Editing an antibody Fv against acetyl-CoA synthetase

The target, from acetyl-CoA synthetase: MRPGTVISLVLKPRTDDKRWTAARSSAPVFVLMSGWRVDADGTAHASLRCAGTRGGSAKVTASAKAPDVAGAARVAFTLDIKVVPYPQEG

The starting Fv, with VH and VL each numbered sequentially: VH: QVQLVQSGAEVKKPGASVKVSCKASGYTFTDYAMHWVRQAPGQGLEWMGWIFPDDGDTNYTQMFQGRVTMTRDTSISTAYMEVSRLRSDDTAVYYCARDTEEFIAAYYFDVWGKGTTVTVSS VL: QSALTQPPSASGSPGQSVTISCTGTSSDGGRLVNVSWYQQHPGKAPKLMIYEVSKRPSGVPDRFSGSKSGNTASLTVSGLQAEDEADYYCSSLNEETPLVFGGGTKLTVL

Predicted complex (target, then binder):
Amino acid sequence: MRPGTVISLVLKPRTDDKRWTAARSSAPVFVLMSGWRVDADGTAHASLRCAGTRGGSAKVTASAKAPDVAGAARVAFTLDIKVVPYPQEG
Amino acid sequence: QVQLVQSGAEVKKPGASVKVSCKASGYTFTDYAMHWVRQAPGQGLEWMGWIFPDDGDTNYTQMFQGRVTMTRDTSISTAYMEVSRLRSDDTAVYYCARDTEEFIAAYYFDVWGKGTTVTVSS
Amino acid sequence: QSALTQPPSASGSPGQSVTISCTGTSSDGGRLVNVSWYQQHPGKAPKLMIYEVSKRPSGVPDRFSGSKSGNTASLTVSGLQAEDEADYYCSSLNEETPLVFGGGTKLTVL
């Protein structure tokens, strides 16, 4: 991905008893998340903005858990993103 | 409406620990990351870390070298920040601040507690 | 030590414009990502004035504006008023922390 690219993350509703709860970027300086929401049908959405002109890597994760159950949500989705620098020299 | 109410001022000796509380009201506590930021007297702001109250996940700045612990109690909508092995240069006002985005960390804060003064002196 | 450099002070007369700079240092790779600006009056908590470089939260007057060029972000306060006298801090995302603040600028209204 190039700096300045915006990606729509769309996660289908889960087929188990769990719902999407939250998402994180391991390196927000390279991949920043915004606008996380989970629709009534269970579909999760977010925007991912790639940044950092020298390039870098980030891991985007999303977590899920059963509603109204005590305990931590667990990571159930992982996406590795590499932000590549713009080409130098023409 | 949306409020963060912090515990009162603390005076501690070097080597002790301090635990500051931050009680949230007016919003769903588990939906937003809680950040902690400190400010030494006459100095600037310093980000310490965040906790997600839903799952208890944390991210701390390396500067504290394992001296900070952030926890929460979701039954009373309260976040906690504890600093151990206190030194005189830990004297500061400690703020809790809510992340602006639900369920992710956006790293900008529109709601702040009033701060808790922690003084470390022998 | 702050990884972002701000001038320690700035000043202006009522009605003038003042610009406060925020520059990344070599220790953070010299980059500014997702810059925000906070205003802090004495004894008060910081208040978010600008986020995502140039966006204003609801309730912040449009005389506060933000911009970025290269490795320097700027907060401009136009139509300066007495209540604008405060400390101002920039913040940026960073590879390690992941959030750093500048050292702050004391804005004086003359």

All structures and binding outcomes here are computational predictions, and none has been measured.

Is this binder improved by VH Phe52→Lys, VL Leu93→Glu and VL Pro98→Asp?

Result: It appears not; predicted binding worsens sharply. In the starting design, VH Phe52 rests against target Arg24, VL Leu93 covers target Pro28, Val29 and Leu32, and VL Pro98 also meets that proline. The candidate has no reliable pose, but burying acids against a greasy patch and placing lysine beside arginine are both plausible costs. The starting design remains the running best.

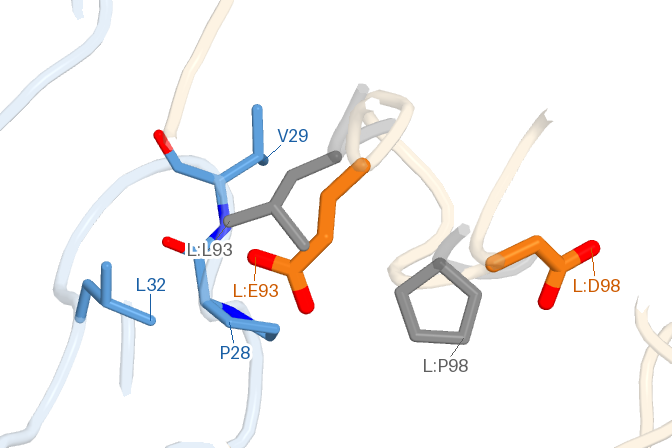
VL Leu93→Glu and Pro98→Asp, overlaid on the earlier pose, with old side chains gray, new ones orange, and target Pro28, Val29 and Leu32 blue. Each close-up shows one of several predicted models, with close polar atoms joined by dashes; the description keeps to bonds found in a majority of the models.

What do VH Glu101→Met, VL Asn34→Asp and VL Glu95→His do to affinity?

Result: They lower predicted affinity a great deal. Beforehand, VH Glu101 touches target Ser34 and hydrogen-bonds to the backbone of target Gly35, while VL Asn34 and Glu95 lie against target Leu32 and Phe30, respectively. Methionine probably cannot keep that bond, though the modelled complex is too uncertain to show what gives way.

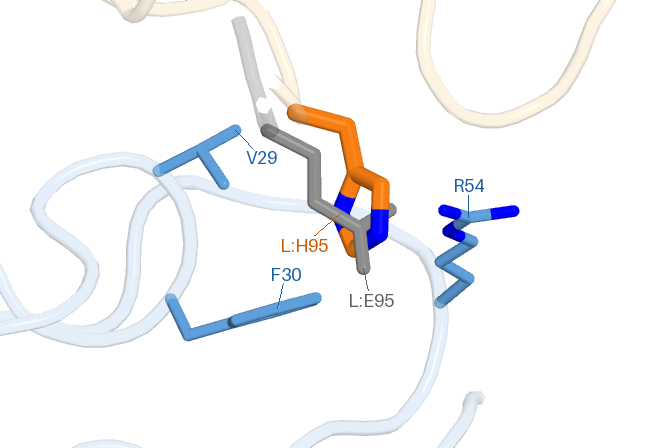
VL Glu95→His beside target Val29, Phe30 and Arg54.

How does the candidate with VH Phe103→Asn and Ala105→Phe bind compared with the running best?

Result: It is predicted to bind more tightly, and both CDR-H3 edits are kept. VH Asn103 gives up the old ring's contact with target Trp36 but still touches target Ala22 and keeps the backbone-to-backbone hydrogen bond with target Ala23. Where VH Ala105 only grazed target Leu32, phenylalanine lies against target Arg24. Elsewhere, VL Val33 gains target Ala51, while VH Phe52 leaves target Arg24 and VH Glu101 leaves target Ser34. An aromatic face suits arginine's flat, charged end, which may explain the gain, although neither edit is tested alone.

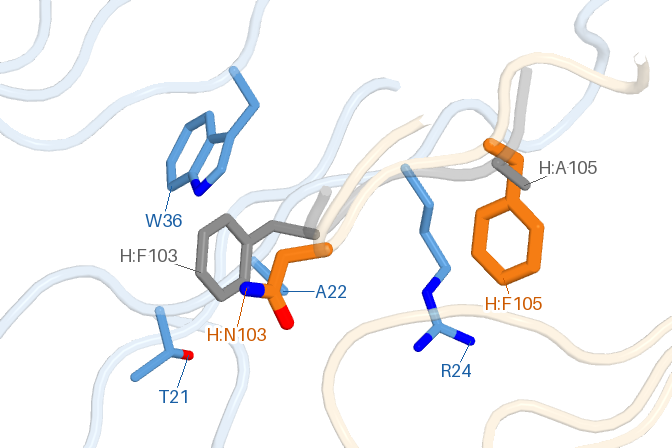
VH Phe103→Asn and Ala105→Phe with target Thr21, Ala22, Arg24 and Trp36.

Do VH Asn103→Val and VL Leu93→Ser improve binding?

Result: No, they make predicted binding much worse. No dependable pose emerges. Serine is probably too small and polar to replace leucine over target Pro28, Val29 and Leu32, and branched valine might disturb the backbone pairing with target Ala23.

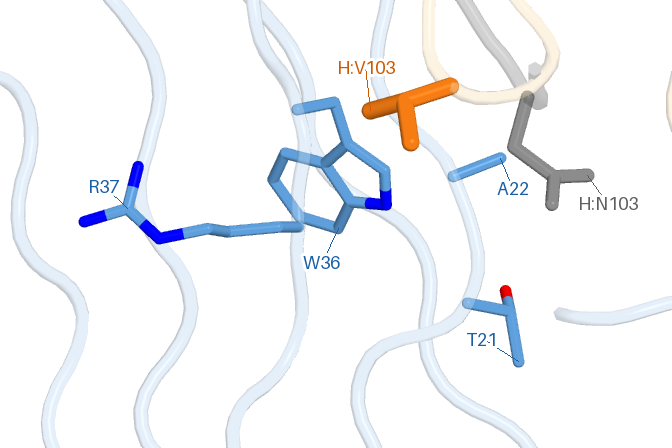
VH Asn103→Val, overlaid on the earlier pose, near target Thr21, Ala22 and Trp36.

If we introduce VH Asn103→Phe and VL Leu93→Phe, does binding go down?

Result: Yes, predicted binding drops steeply. The running best uses these positions to meet target Ala22 and Ala23 and the patch around target Val29, while the candidate cannot be placed with confidence. Phenylalanine fitted at VH 103 in the starting design, so the trouble may be its pairing with VH Phe105 or the extra bulk at VL 93.

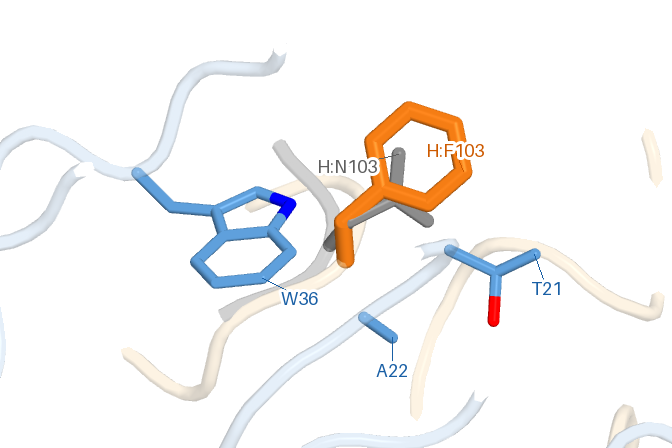
VH Asn103→Phe near target Thr21, Ala22 and Trp36.

Is this binder improved by VH Ile104→Thr and VL Val53→Asp?

Result: It appears so; predicted binding improves, and both edits carry forward. VH Ile104 lay against target Met33, Ser34 and Trp36. Threonine keeps the tryptophan contact and adds a hydrogen bond to the backbone of target Ala23, while VH Glu101 regains target Ser34. With a methyl and a hydroxyl, threonine seems suited to a site offering both a ring and exposed backbone. VL 53, in CDR-L2, makes no lasting contact before or after, but an indirect contribution is possible.

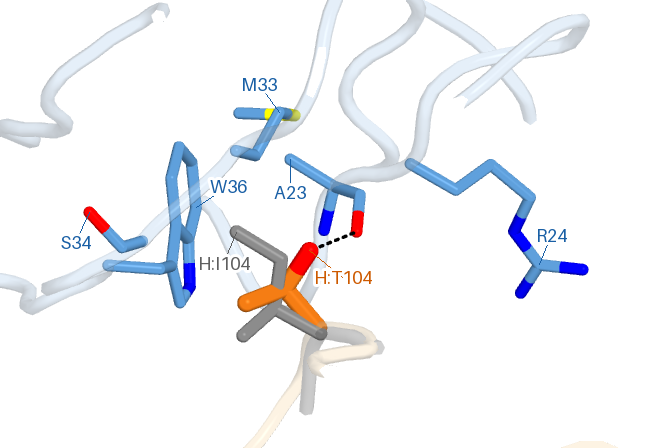
VH Ile104→Thr among target Ala23, Met33, Ser34 and Trp36.

What do VH Thr104→Leu, VL Asp28→Tyr and VL Leu93→Phe do to affinity?

Result: They lower predicted affinity. VH Leu104 touches target Ala23, Met33, Ser34 and Trp36 but lacks threonine's hydrogen bond, and VH Glu101 loses its hold on target Ser34 and Gly35. VL Tyr28 drops a faint contact with target Arg54, VL Phe93 covers the same patch as leucine, and VL Arg31 picks up target Tyr86. The added packing apparently fails to repay the lost hydrogen bonds.

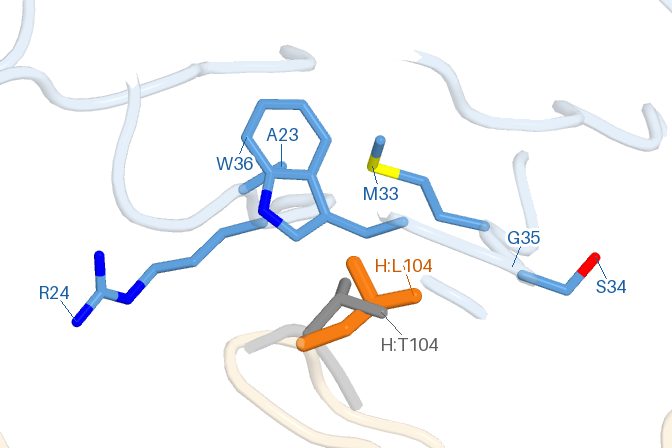
VH Thr104→Leu among target Ala23, Met33, Ser34, Gly35 and Trp36.

How does the candidate with VH Thr104→Gly and VL Arg31→Ile bind compared with the running best?

Result: It is predicted to bind far more weakly. Without a side chain, VH Gly104 merely brushes target Ala23, losing the hydrogen bond there and the contact with target Trp36. In CDR-L1, Ile31 keeps target Gly52, adds target Thr53 and removes a positive charge near target Arg54. That looks harmless, and VH Glu101 even gains a bond to the backbone of target Trp36, so the missing threonine is the likelier cause.

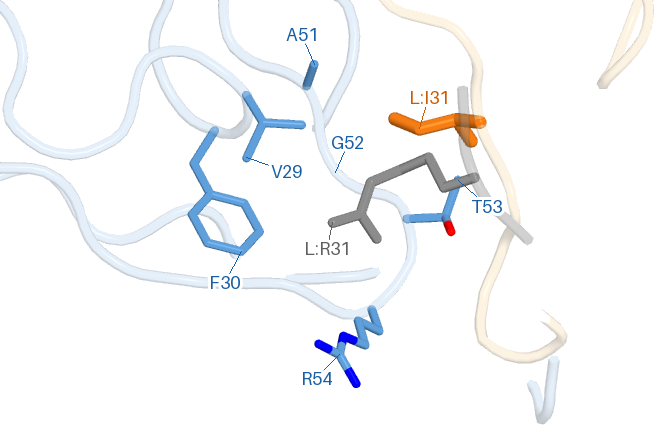
VL Arg31→Ile beside target Gly52, Thr53 and Arg54.

Do VH Glu101→Asn, VH Tyr107→Phe and VL Glu95→Ile improve binding?

Result: No, they make predicted binding far worse. In the running best, VH Glu101 bonds to target Gly35, VH Tyr107 leans on target Pro28, and VL Glu95 touches target Phe30 while forming a salt bridge with target Arg54. Asparagine may be too short for the first job, and isoleucine cannot form a salt bridge, but there is no trustworthy pose to check either explanation.

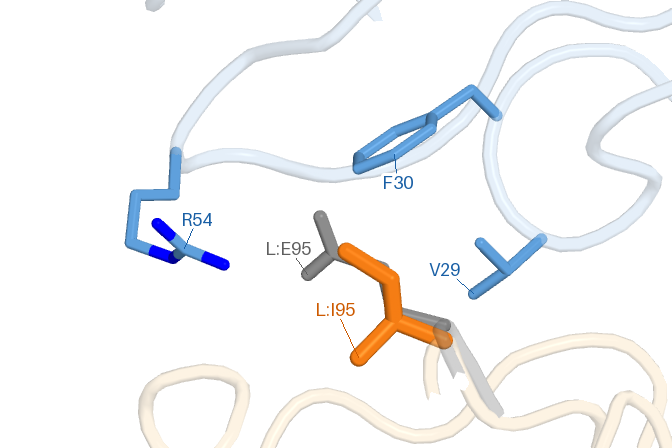
VL Glu95→Ile, overlaid on the earlier pose, near target Val29, Phe30 and Arg54.

If we introduce VH Asp55→Trp and VL Glu95→Tyr, does binding go down?

Result: Yes, predicted binding drops. In CDR-H2, Asp55 only skims target Ala72 and Ala73, whereas tryptophan covers both along with target Ala22 and Ser63. VH Trp50 also gains target Arg24, but VH Asp57 loses its salt bridge to that residue. VL Tyr95 touches target Phe30 and Arg54 without glutamate's salt bridge, and VL Val33 leaves target Ala51. Exchanging charge pairs for aromatic surface seems a poor trade here.

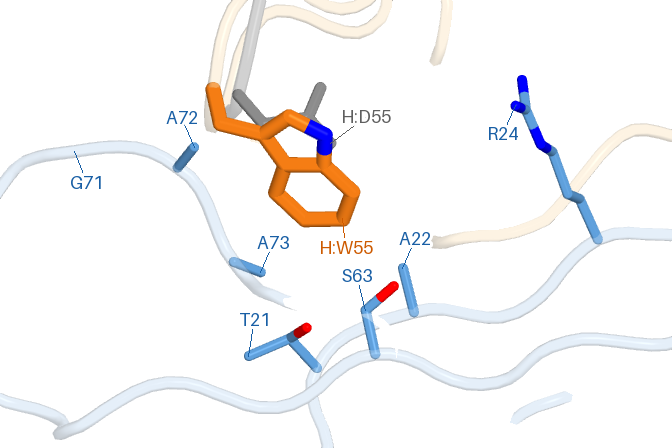
VH Asp55→Trp with target Ala22, Arg24, Ser63, Ala72 and Ala73.

Is this binder improved by VH Thr104→Asp and VL Arg31→Trp?

Result: It appears not; predicted binding worsens greatly. VH Asp104 sits against target Met33 and Trp36 without the bond to target Ala23, probably leaving a charge in uncomfortably nonpolar surroundings. VL 31 shifts from target Gly52 to target Arg54, and VH Asp54 loses a salt bridge with target Lys65.

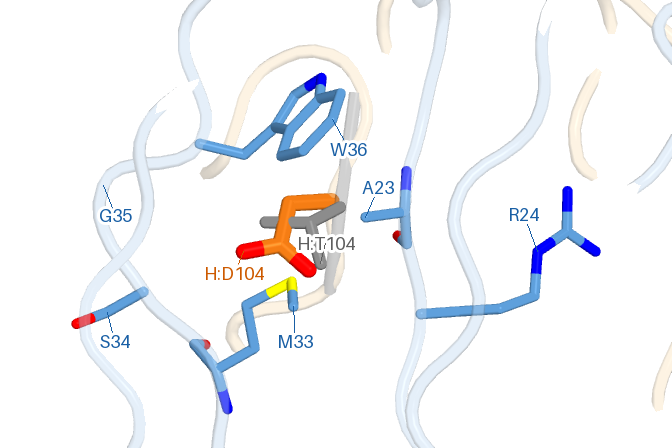
VH Thr104→Asp among target Ala23, Met33 and Trp36.

What do VH Ala106→Gly and Tyr108→Ser do to affinity?

Result: They raise predicted affinity, and this candidate becomes the running best. The contacts do not explain why: VH 106 just grazes target Leu32 either way, and VH 108 has no persistent contact. Smaller residues may help CDR-H3 settle into its bound shape, but that is conjecture.

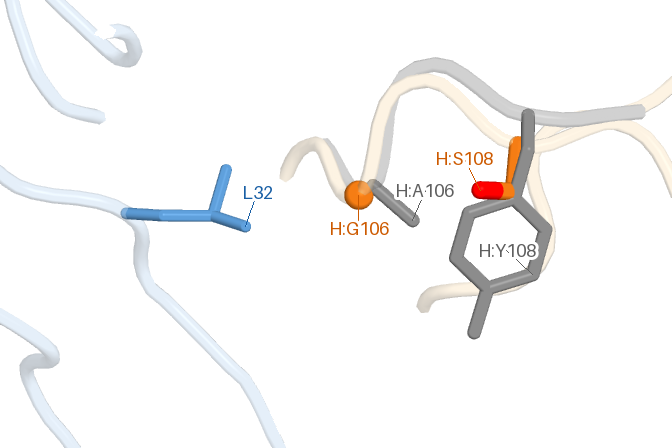
VH Ala106→Gly and Tyr108→Ser with target Leu32.

How does the candidate with VH Glu101→Trp, VH Thr104→Trp and VL Glu95→Ile bind compared with the running best?

Result: It is predicted to bind much more weakly. The edits replace the side chains that bond to target Gly35 and Ala23 and rest on target Phe30. No convincing pose results, plausibly because two tryptophans crowd the place where CDR-H3 meets the target's backbone.

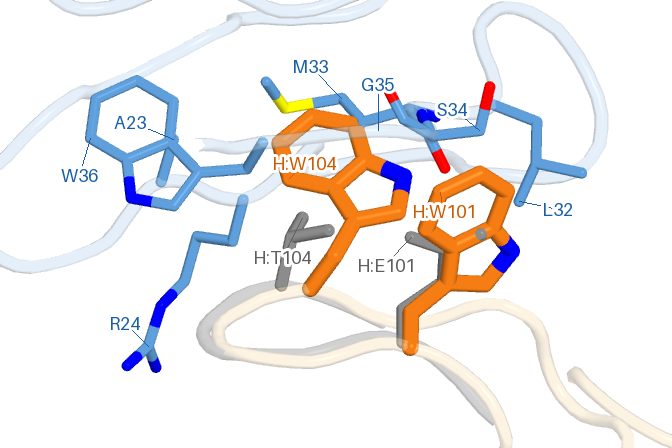
VH Glu101→Trp and Thr104→Trp, overlaid on the earlier pose, near target Ala23, Ser34, Gly35 and Trp36.

Do VL Gly29→Thr and Leu93→Asp improve binding?

Result: No, they make predicted binding much worse. VL 29 has no stable contact in either form. VL Asp93 keeps target Val29 but loses target Pro28 and Leu32. Nearby, VL Val33 leaves target Val29, and VL Glu95 trades target Phe30 for a salt bridge with target Arg54, which the running best lacks. A short, charged side chain appears to unsettle the whole hydrophobic patch.

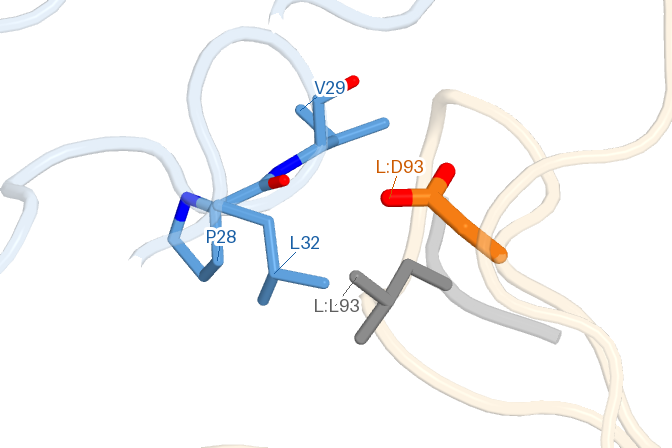
VL Leu93→Asp against target Pro28, Val29 and Leu32.

If we introduce VH Thr104→Gln and VL Arg31→Met, does binding go down?

Result: Yes, predicted binding falls. VH Gln104 touches target Ser34 and Trp36 and bonds to the latter's backbone, giving up target Ala23 and Met33. VH Glu101 loses target Ser34 and Gly35, VL Leu93 loses target Leu32, and VL Met31 has only a faint version of arginine's contact with target Thr53. The longer glutamine seems to find its hydrogen bond at its neighbours' expense.

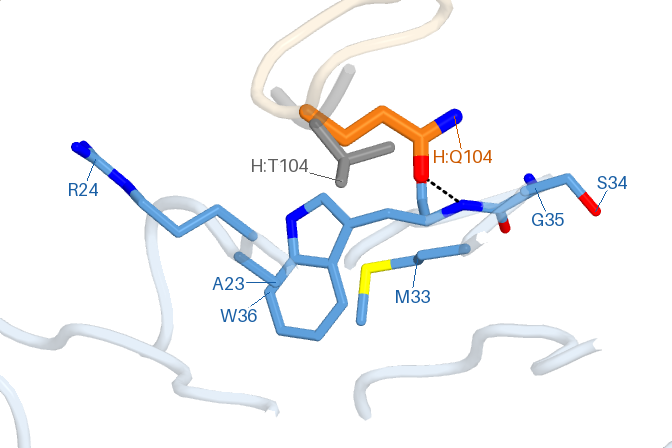
VH Thr104→Gln among target Ala23, Met33, Ser34, Gly35 and Trp36.

Is this binder improved by VL Val33→Ile and Asn94→Tyr?

Result: It appears not; predicted binding worsens. VL Val33 spans target Val29 and Ala51, but isoleucine keeps only the alanine. VL 94 hardly reaches target Val29 before or after. Farther off, VH Asn103 gains target Thr21 and VH Thr104 loses target Met33, so the added bulk may shift the fit instead of filling a gap.

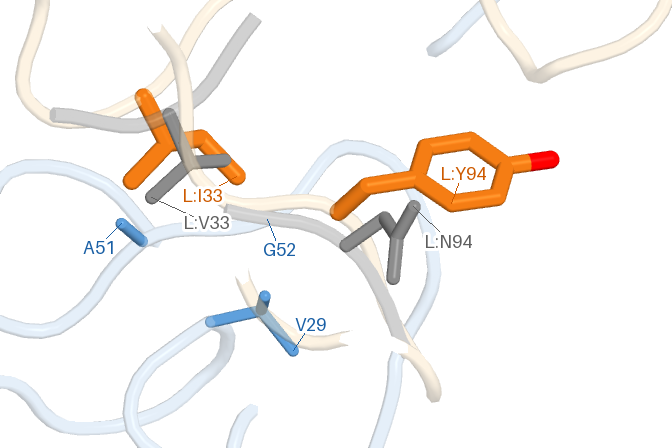
VL Val33→Ile and Asn94→Tyr near target Val29, Ala51 and Gly52.

What do VH Phe105→Tyr and VL Leu93→Ile do to affinity?

Result: They lower predicted affinity sharply. VH Tyr105 keeps target Arg24, adds target Pro28 and bonds to the backbone of target Ser25, while VL Ile93 touches the same residues as leucine. However, VH Thr104 comes away from target Met33 and Trp36. The new hydroxyl may pull the loop out of position, or isoleucine may fit less well, but the contacts only partly explain so large a loss.

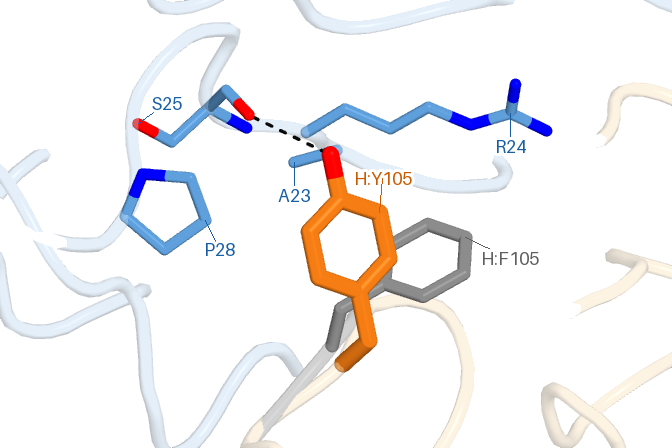
VH Phe105→Tyr with target Arg24, Ser25 and Pro28.

How does the candidate with VL Arg31→Asp, Glu52→Ser and Asn94→Glu bind compared with the running best?

Result: It is predicted to bind more tightly, and all three edits are kept. The contacts change little: VL Asp31 rests on target Thr53 as arginine did, VL Ser52 loses a slight touch on target Ser34, and VL Glu94 still only skims target Val29. Charge is a possible explanation, since VL Arg31 sat near the like-charged target Arg54 in earlier poses. The other replacements at VL 31 all came with the loss of VH Thr104, so none isolates this effect.

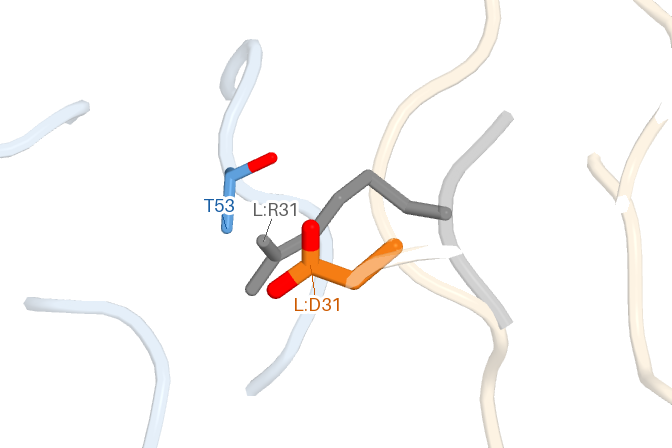
VL Arg31→Asp beside target Thr53.

That candidate is the best overall, with far better predicted binding than the start and a confidently modelled interface: VH: QVQLVQSGAEVKKPGASVKVSCKASGYTFTDYAMHWVRQAPGQGLEWMGWIFPDDGDTNYTQMFQGRVTMTRDTSISTAYMEVSRLRSDDTAVYYCARDTEENTFGYSFDVWGKGTTVTVSS VL: QSALTQPPSASGSPGQSVTISCTGTSSDGGDLVNVSWYQQHPGKAPKLMIYSDSKRPSGVPDRFSGSKSGNTASLTVSGLQAEDEADYYCSSLEEETPLVFGGGTKLTVL

It carries VH Phe103→Asn, Ile104→Thr, Ala105→Phe, Ala106→Gly and Tyr108→Ser, together with VL Arg31→Asp, Glu52→Ser, Val53→Asp and Asn94→Glu.

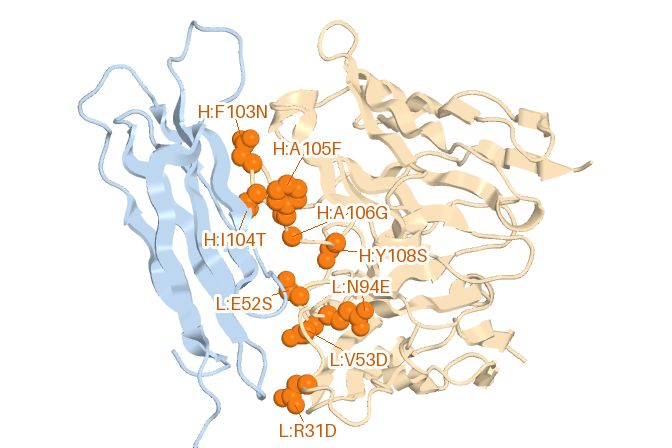
The final complex, with the target pale blue, the binder pale orange and side chains that differ from the start as orange spheres.

The predictions favor a CDR-H3 that hydrogen-bonds to the target's backbone, with VH Glu101 reaching target Gly35 and VH Asn103 and Thr104 meeting target Ala23. A compact, partly polar side chain suits VH 104, which also touches target Met33 and Trp36. Target Arg24 is served by the ring of VH Phe105 and salt bridges from VH Asp55 and Asp57, while VH Phe52 rests on target Ala22. Small residues are favored as a pair at VH 106 and 108.

Over target Pro28, Val29 and Leu32, the predictions favor snug hydrophobic packing from VL Leu93, supported by VL Val33, Asn34 and Pro98 and VH Tyr107. Around target Arg54 they favor acids: VL Asp28 forms a salt bridge with it in the final model, with VL Asp31 on target Thr53 and VL Glu95 on target Phe30.

Because every candidate combines edits, no single position's effect is certain. Still, every candidate that replaces VL Leu93, VL Glu95, VH Glu101 or VH Thr104 fares worse. The predictions argue against putting charge on the hydrophobic patch, crowding VH 101 and 104, or giving up a well-placed hydrogen bond or salt bridge just to cover more surface.